# Side-chain swaps in a minibinder against an anti-sigma factor antagonist

The target is an anti-sigma factor antagonist from bacteria of the family Geodermatophilaceae, and the sequence used may be a single domain of the protein.

Target: MTASSLDCVQAEPVFTGVVPTPSALVTLAVAGSASHPQLTVTGEVDCSSAPEVRAVLDQLVDAAPTEVVVDLTCVTFLDSAGLSSLAAAHRRALAAGGRLRVLAATRAVIRPLQITGLWDLLDGQQVDTLAC

Starting binder, 74 residues: MSYEEVLEKVEEILEKGKYLASEDEVDIDGIIFNVYLIEYDGRNYLIFIEEDYAWYLDLDELDFEPEQYVKLLQ

Backbone model:
């Protein structure tokens, strides 16, 4: 039911000082420095989880980093909602003087990025699949 | 969504949708796709098919204009 043809309707929790992962679809981890943070995304990015990814990216971008690395190597599904979140965050990063860059490993992520032009725009780098 | 579920969605859209446009042998980063624009269940989908791979995008969910298929959307 979750990723079938039935629905992609968003339901967002209220943020109360903890970074929420309202579905079991994604796990988000932040590392790196303030100027070069890395967001690692694990799982599926669709209309239900993309807002969580976007919220963290916006927080990182708000600190005006030089470059945010978005590590998608453990992402197994990326749809239009996820692509839109990445594009929007990149535009905000550029406006703040920085940029986003992406790492990916699977065809399920790389192909949507390629067909939409985001692979080149975000300086995509294909890396070997790691244990996720 | 598993890749098998993606293929089921692609087949559903191709079988039941209203074909609006297509373009054969689109070269994106050295990868050759056949691309289809299809209206299904009130939404616009882009289907792209490589030799051994197929995927879909919900264009009504994208908030930017993908550069590679602007021609199909016109």
């Amino acid at each position: 039911m979750t990723a079938s043809s039935l629905d992609c309707v968003q339901a967002e929790p209220v943020f109360t000082g903890v970074v929420p992962t309202p579905s079991a679809l994604v796990t988000l981890a932040v590392a790196g420095s303030a100027s070069h943070p890395q967001l690692t995304v694990t799982g599926e990015v669709d209309c239900s989880s993309a807002p969580e990814v976007r919220a963290v990216l916006d927080q990182l971008v708000d600190a005006a980093p030089t470059e945010v690395v978005v590590d998608l190597t453990c992402v197994t599904f990326l749809d239009s909602a996820g692509l839109s979140s990445l594009a929007a965050a990149h535009r905000r990063a550029l406006a703040a003087g920085g940029r986003l860059r992406v790492l990916a490993a699977t065809r399920a992520v790389i192909r949507p990025l390629q067909i939409t032009g985001l692979w080149d725009l975000l300086d995509g780098q294909q890396v070997d699949t790691l244990a996720c | 969504m598993s890749y098998e579920e993606v293929l089921e969605k692609v087949e559903e859209i191709l079988e039941k949708g209203k074909y609006l446009a297509s373009e054969d042998e689109v070269d994106i980063d050295g990868i050759i796709f056949n691309v289809y624009l299809i209206e299904y269940d009130g939404r616009n989908y882009l289907i792209f098919i490589e030799e051994d791979y197929a995927w879909y995008l919900d264009l009504d969910e994208l908030d930017f204009e993908p550069e590679q298929y602007v021609k199909l959307l016109q």

The site comprises two helical stretches of the target, around S80 to A87 and R107 to T116, together with loop residues such as E44, F77 and D120. The starting binder faces it with its first helix, its strands and the loop after its fourth strand. All structures and outcomes here are computed, and none has been tested experimentally. Each design is made from the best design so far and compared with it.

## M1->Q/F64->Y

Swapping M1->Q/F64->Y gives a large predicted loss. The binder's first residue still touches target F77 but loses its backbone hydrogen bond to E44. Binder F64 lies against target L83, S84, A87, T116 and L118, whereas tyrosine keeps only A87 and L118 and hydrogen bonds to the T116 backbone. The added hydroxyl may fit this largely nonpolar patch poorly, but the two swaps cannot be separated here. Neither is kept.

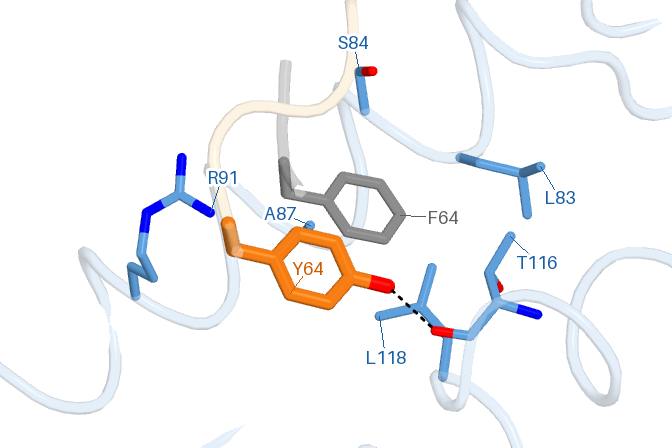
F64->Y near target L83, A87, T116 and L118, with the old side chain gray, the new one orange and target residues blue. Throughout, dashed lines are the polar contacts of just the one model drawn; the text follows the consensus of the predictions, so the two can differ.

## M1->F

M1->F is predicted to be deleterious and is dropped. Like methionine, phenylalanine rests on target F77 and makes a backbone hydrogen bond to E44, while binder W55 gains a contact with target I115. These contacts do not explain the loss.

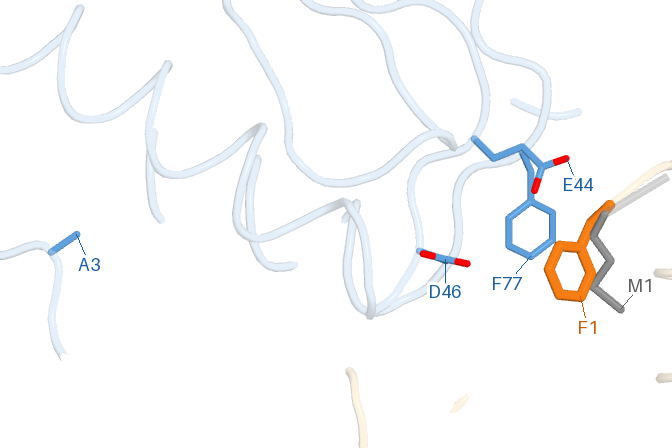
M1->F beside target E44 and F77.

## D29->I

With D29->I, the modelled interaction gets much weaker. Binder D29 sits in a loop close to target D120, pairing like charges. Isoleucine removes that pairing and touches target Q114, but binder I28 loses Q114 and binder F33 loses target R111. A branched, nonpolar side chain may be a poor neighbor for a carboxylate and may shift the adjoining strands. The swap is discarded.

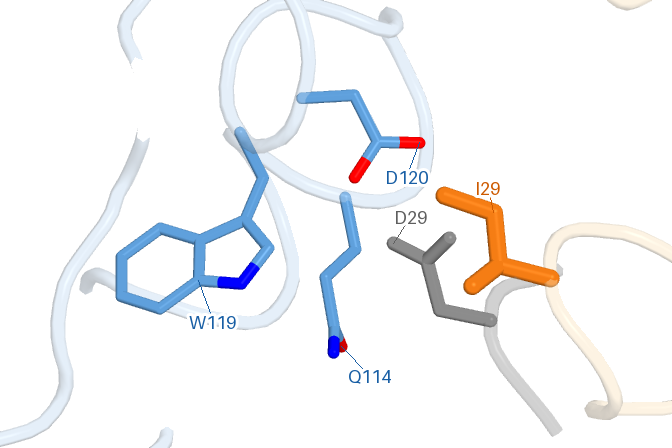
D29->I with target Q114, W119 and D120.

## L62->F

L62->F is predicted to be strongly deleterious. Leucine at this binder loop position nestles against target S80 and L83, while phenylalanine gives up S80 and lies against L83, S84 and T116. Its binder neighbors also change: E61 loses contact with S80, and D63 loses a hydrogen bond to S84. The larger ring probably pushes the loop out of place, and leucine is retained.

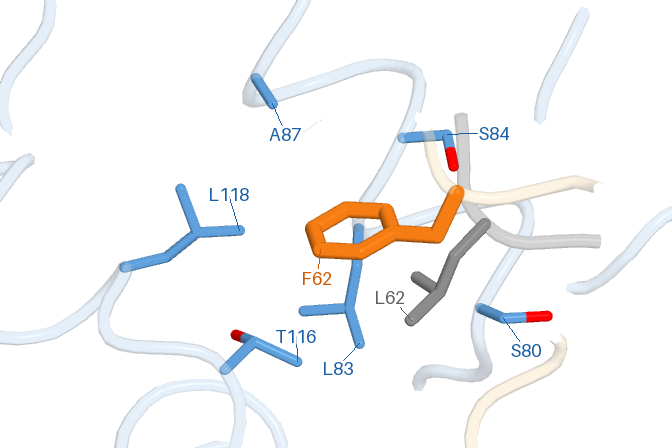
L62->F among target S80, L83, S84 and T116.

## L59->F

L59->F brings a predicted gain and becomes the best design so far. Neither side chain at this binder loop position makes a lasting contact with the target. Nearby, binder L57 picks up target D79, while binder Y53 loses target R111. The ring might help shape the loop from within the binder, but the contacts offer no direct explanation.

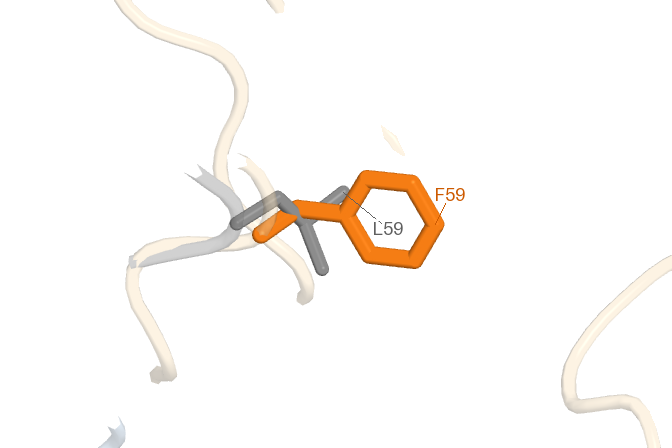
L59->F, with no target residue near enough to be drawn.

## E50->Y/L62->F

A large predicted loss follows E50->Y/L62->F, and the binder can no longer be placed reliably on the target. Before the swaps, binder E50 on the third strand forms salt bridges with target R107 and R111, which uncharged tyrosine cannot make. Since L62->F is already costly alone, the share due to E50->Y is unknown. Both are set aside.

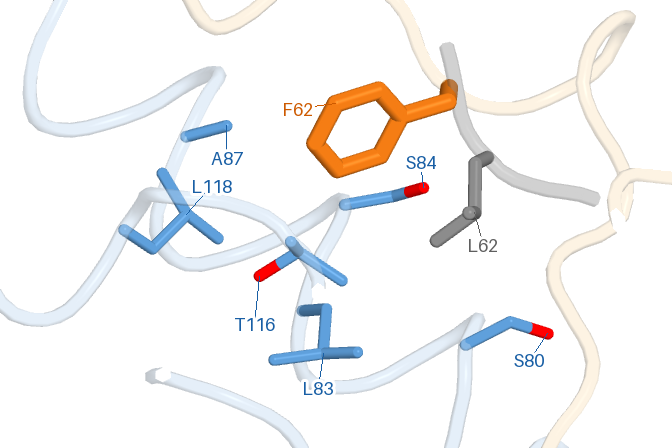
The L62->F swap of this pair, with target S80, L83, S84 and T116.

## M1->F/F64->Y

The modelled interaction gets much weaker with M1->F/F64->Y, so neither swap is carried forward. Binder position 1 keeps its contacts with target E44 and F77. Y64 again holds A87 and L118 but loses L83, S84 and T116. M1->F alone gives a smaller loss on the starting binder, which suggests that tyrosine adds to the cost, although F64->Y has not been examined by itself.

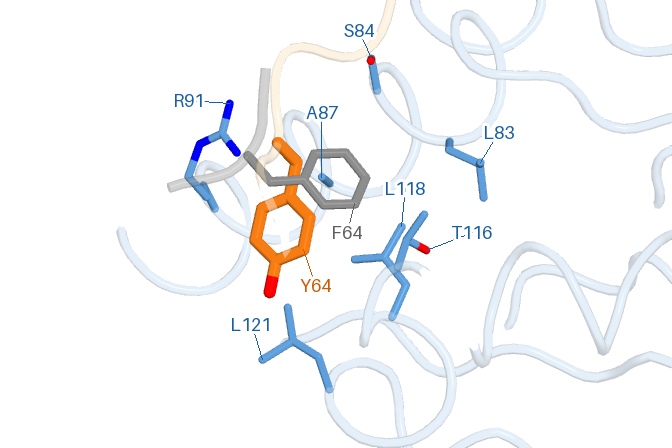
The F64->Y swap of this pair, with target L83, S84, A87, T116 and L118.

## D29->N

D29->N is predicted to be beneficial and joins L59->F in the best design so far. The like-charge pairing with target D120 becomes a hydrogen bond, and binder L57 gains a contact with target P112. Asparagine is about the size of aspartate but is neutral and can donate a hydrogen bond to a carboxylate. Isoleucine also removes the charge yet fares poorly, so the position seems to need a polar partner for D120.

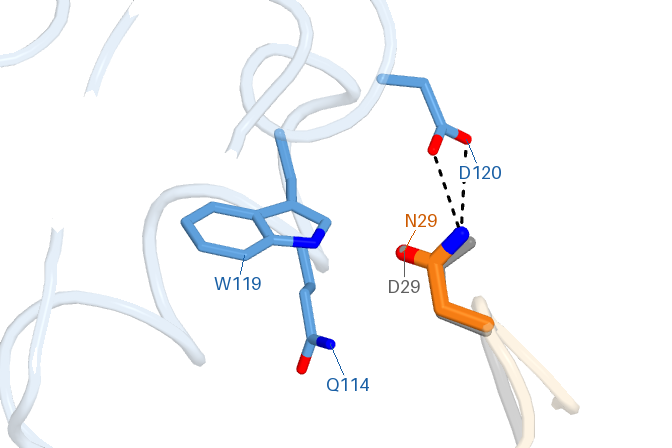
D29->N with target Q114, W119 and D120.

## D58->N

D58->N is predicted to be neutral and is not adopted. This residue on the binder's fourth strand hydrogen bonds to target S80 through its backbone, before and after the swap. That bond does not require a charged side chain, which probably explains the tolerance.

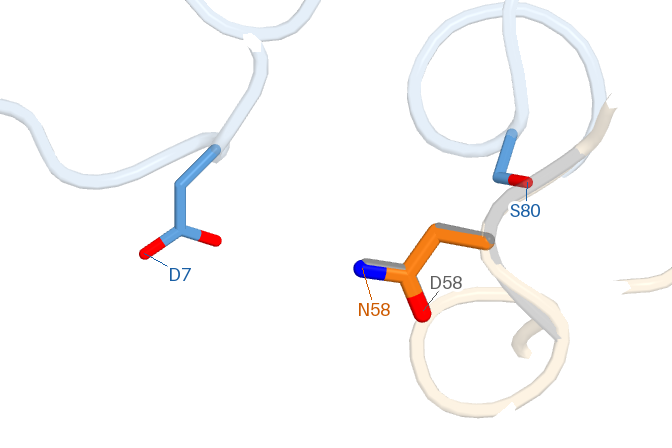
D58->N near target D7 and S80, with the old binder laid onto the new pose.

## M1->A/F48->L

For M1->A/F48->L, the result is a predicted loss. Alanine preserves the binder's contacts with target E44 and F77. On the third strand, F48 spans target R111, P112 and I115, whereas leucine reaches only I115. Binder F33 also loses I115, and W55 loses R107 and R111, although D52 and Y53 gain contacts. A less complete aromatic cover over this helix is a plausible cause, but the alanine may contribute too. The pair is dropped.

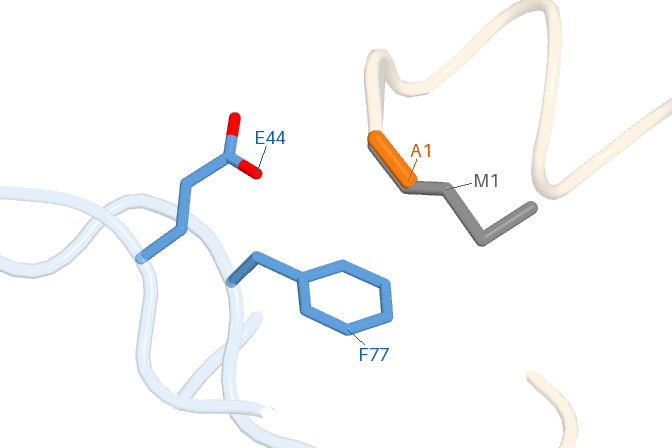
The M1->A swap of this pair, beside target E44 and F77.

## E67->K/Q68->V

With E67->K/Q68->V, the modelled interaction gets stronger, and both swaps enter the best design so far. The original residues, in the binder's second helix, only graze the target between Q114 and G117. Now K67 touches G117 and forms a backbone-to-backbone hydrogen bond with T116, while V68 both rests against I115 and makes the same kind of bond with it. Binder L46 and Y69 lose contact with I115 and T116, respectively.

Valine suits the nonpolar I115, and lysine replaces a negative charge in the region of target D120, though no salt bridge appears. The pair may let the main chains meet more closely, but neither swap can be credited alone.

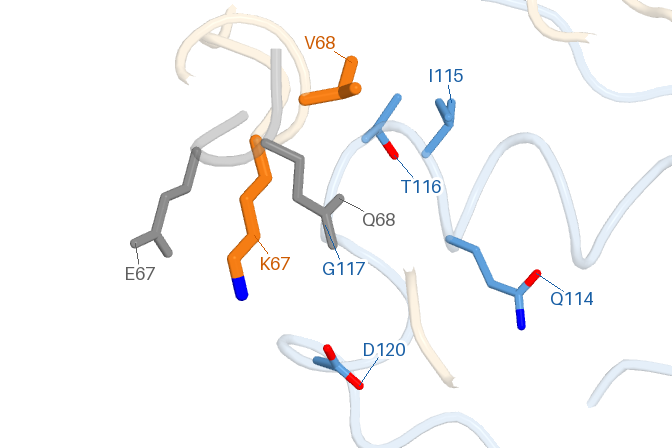
E67->K/Q68->V with target I115, T116, G117 and D120.

## L57->S

L57->S causes a large predicted loss and leaves the binder without a dependable position on the target. Leucine on the binder's fourth strand lies against target D79 and L83. Small, polar serine probably leaves a gap where nonpolar bulk is needed, so leucine stays.

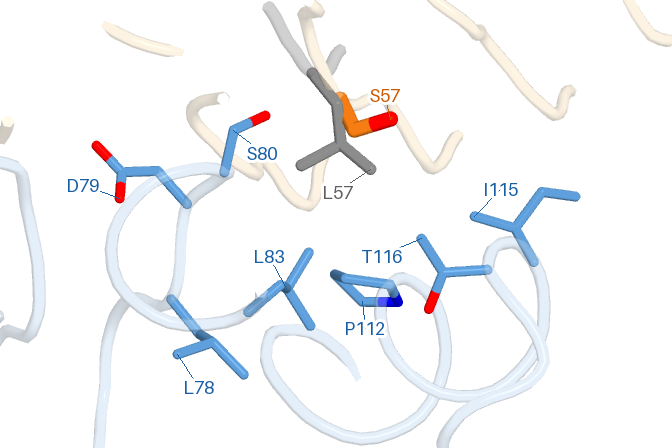
L57->S laid onto the earlier design's pose, near target D79, S80 and L83.

## L62->Y

L62->Y is predicted to be strongly deleterious and is discarded. Binder L62 fits against target S80 and L83, but with tyrosine the arrangement of the complex is too uncertain to assign contacts. As with phenylalanine, an aromatic ring appears to be the wrong shape for this space.

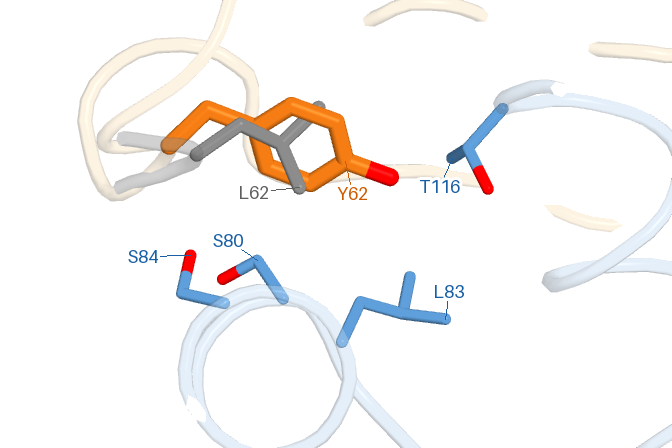
L62->Y with target S80, L83, S84 and T116.

## E61->L

The modelled interaction is essentially unchanged by E61->L, which is not kept. Glutamate in this binder loop touches target S80 and A81 but sits near the like-charged D79. Leucine sheds both those contacts and the charge pairing, while retaining the backbone hydrogen bond to S84. The two effects may cancel, or the side chain may matter little.

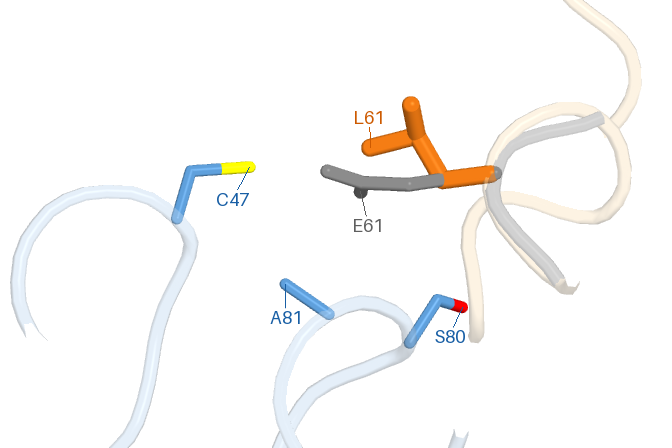
E61->L near target C47, S80 and A81.

## V6->Y

V6->Y is predicted to be neutral. Either side chain on the binder's first helix meets target F77. With tyrosine, binder M1 loses E44 and F77, and D63 loses a hydrogen bond to S84. The larger ring may compensate for these contacts, but it brings no net benefit and valine remains.

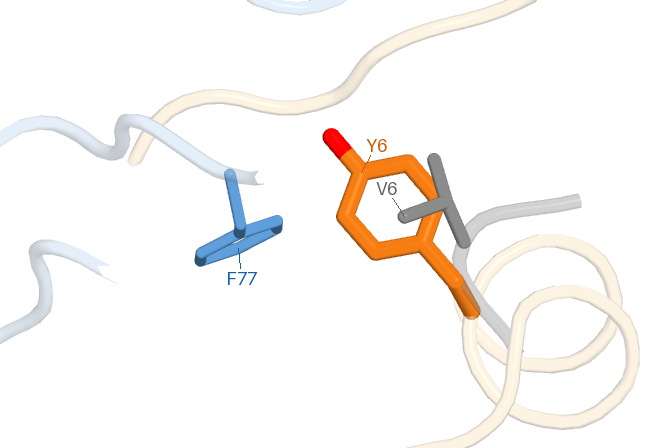
V6->Y against target F77.

## L62->P

With L62->P the predicted loss is large, and no reliable placement of the binder emerges. Proline shortens the side chain that meets target S80 and L83 and restricts a loop whose neighboring residues hydrogen bond to S84. Together with the aromatic variants, this suggests that the position depends on leucine's particular shape. The swap is rejected.

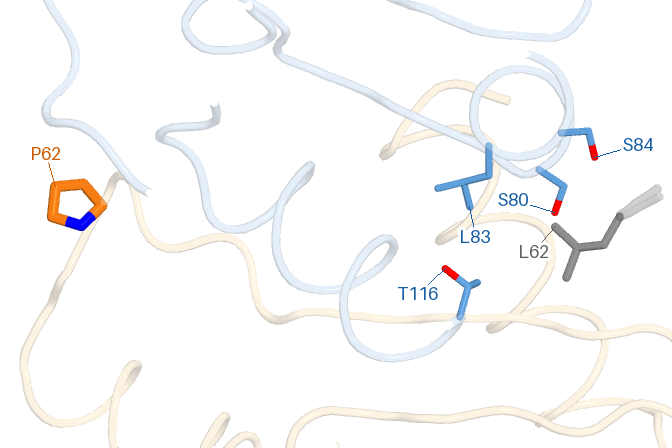
L62->P laid onto the earlier design's pose, with target S80, L83, S84 and T116.

## The overall best design

The best design carries D29->N/L59->F/E67->K/Q68->V. It shows a large predicted gain over the starting binder, and its interface is modelled with confidence.

Final binder: MSYEEVLEKVEEILEKGKYLASEDEVDINGIIFNVYLIEYDGRNYLIFIEEDYAWYLDFDELDFEPKVYVKLLQ

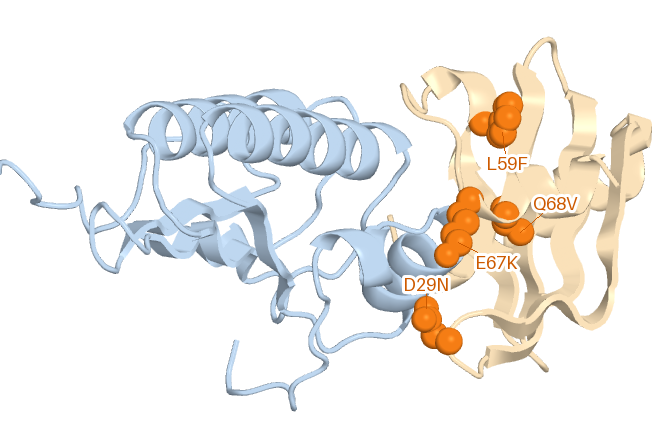
The final complex, with the target pale blue, the binder pale orange and the side chains that differ from the start as orange spheres.

## What the target wants from a binder

The predictions favor well-fitted nonpolar side chains over the target's two helical stretches. Binder L57 and L62 meet target L83, and F64 bridges from there to T116 and L118. Binder I28, I31, F33, F48, Y53 and W55 cover the helix bearing R107, R111 and I115, with E50 supplying a salt bridge to R111. The evidence for leucine at 57 and 62 is direct, while that for F48, E50 and F64 comes only from paired swaps.

Around this core, the predictions favor a neutral hydrogen-bond donor at binder position 29 facing target D120, phenylalanine at 59, and the K67/V68 pair against target I115 to G117. Binder positions 6, 58 and 61 tolerate the alternatives tried, with 58 and 61 keeping their backbone bonds to target S80 and S84. The changes to avoid are aromatic rings or proline at 62, serine at 57, isoleucine at 29, phenylalanine at 1 and, less certainly, tyrosine at 64.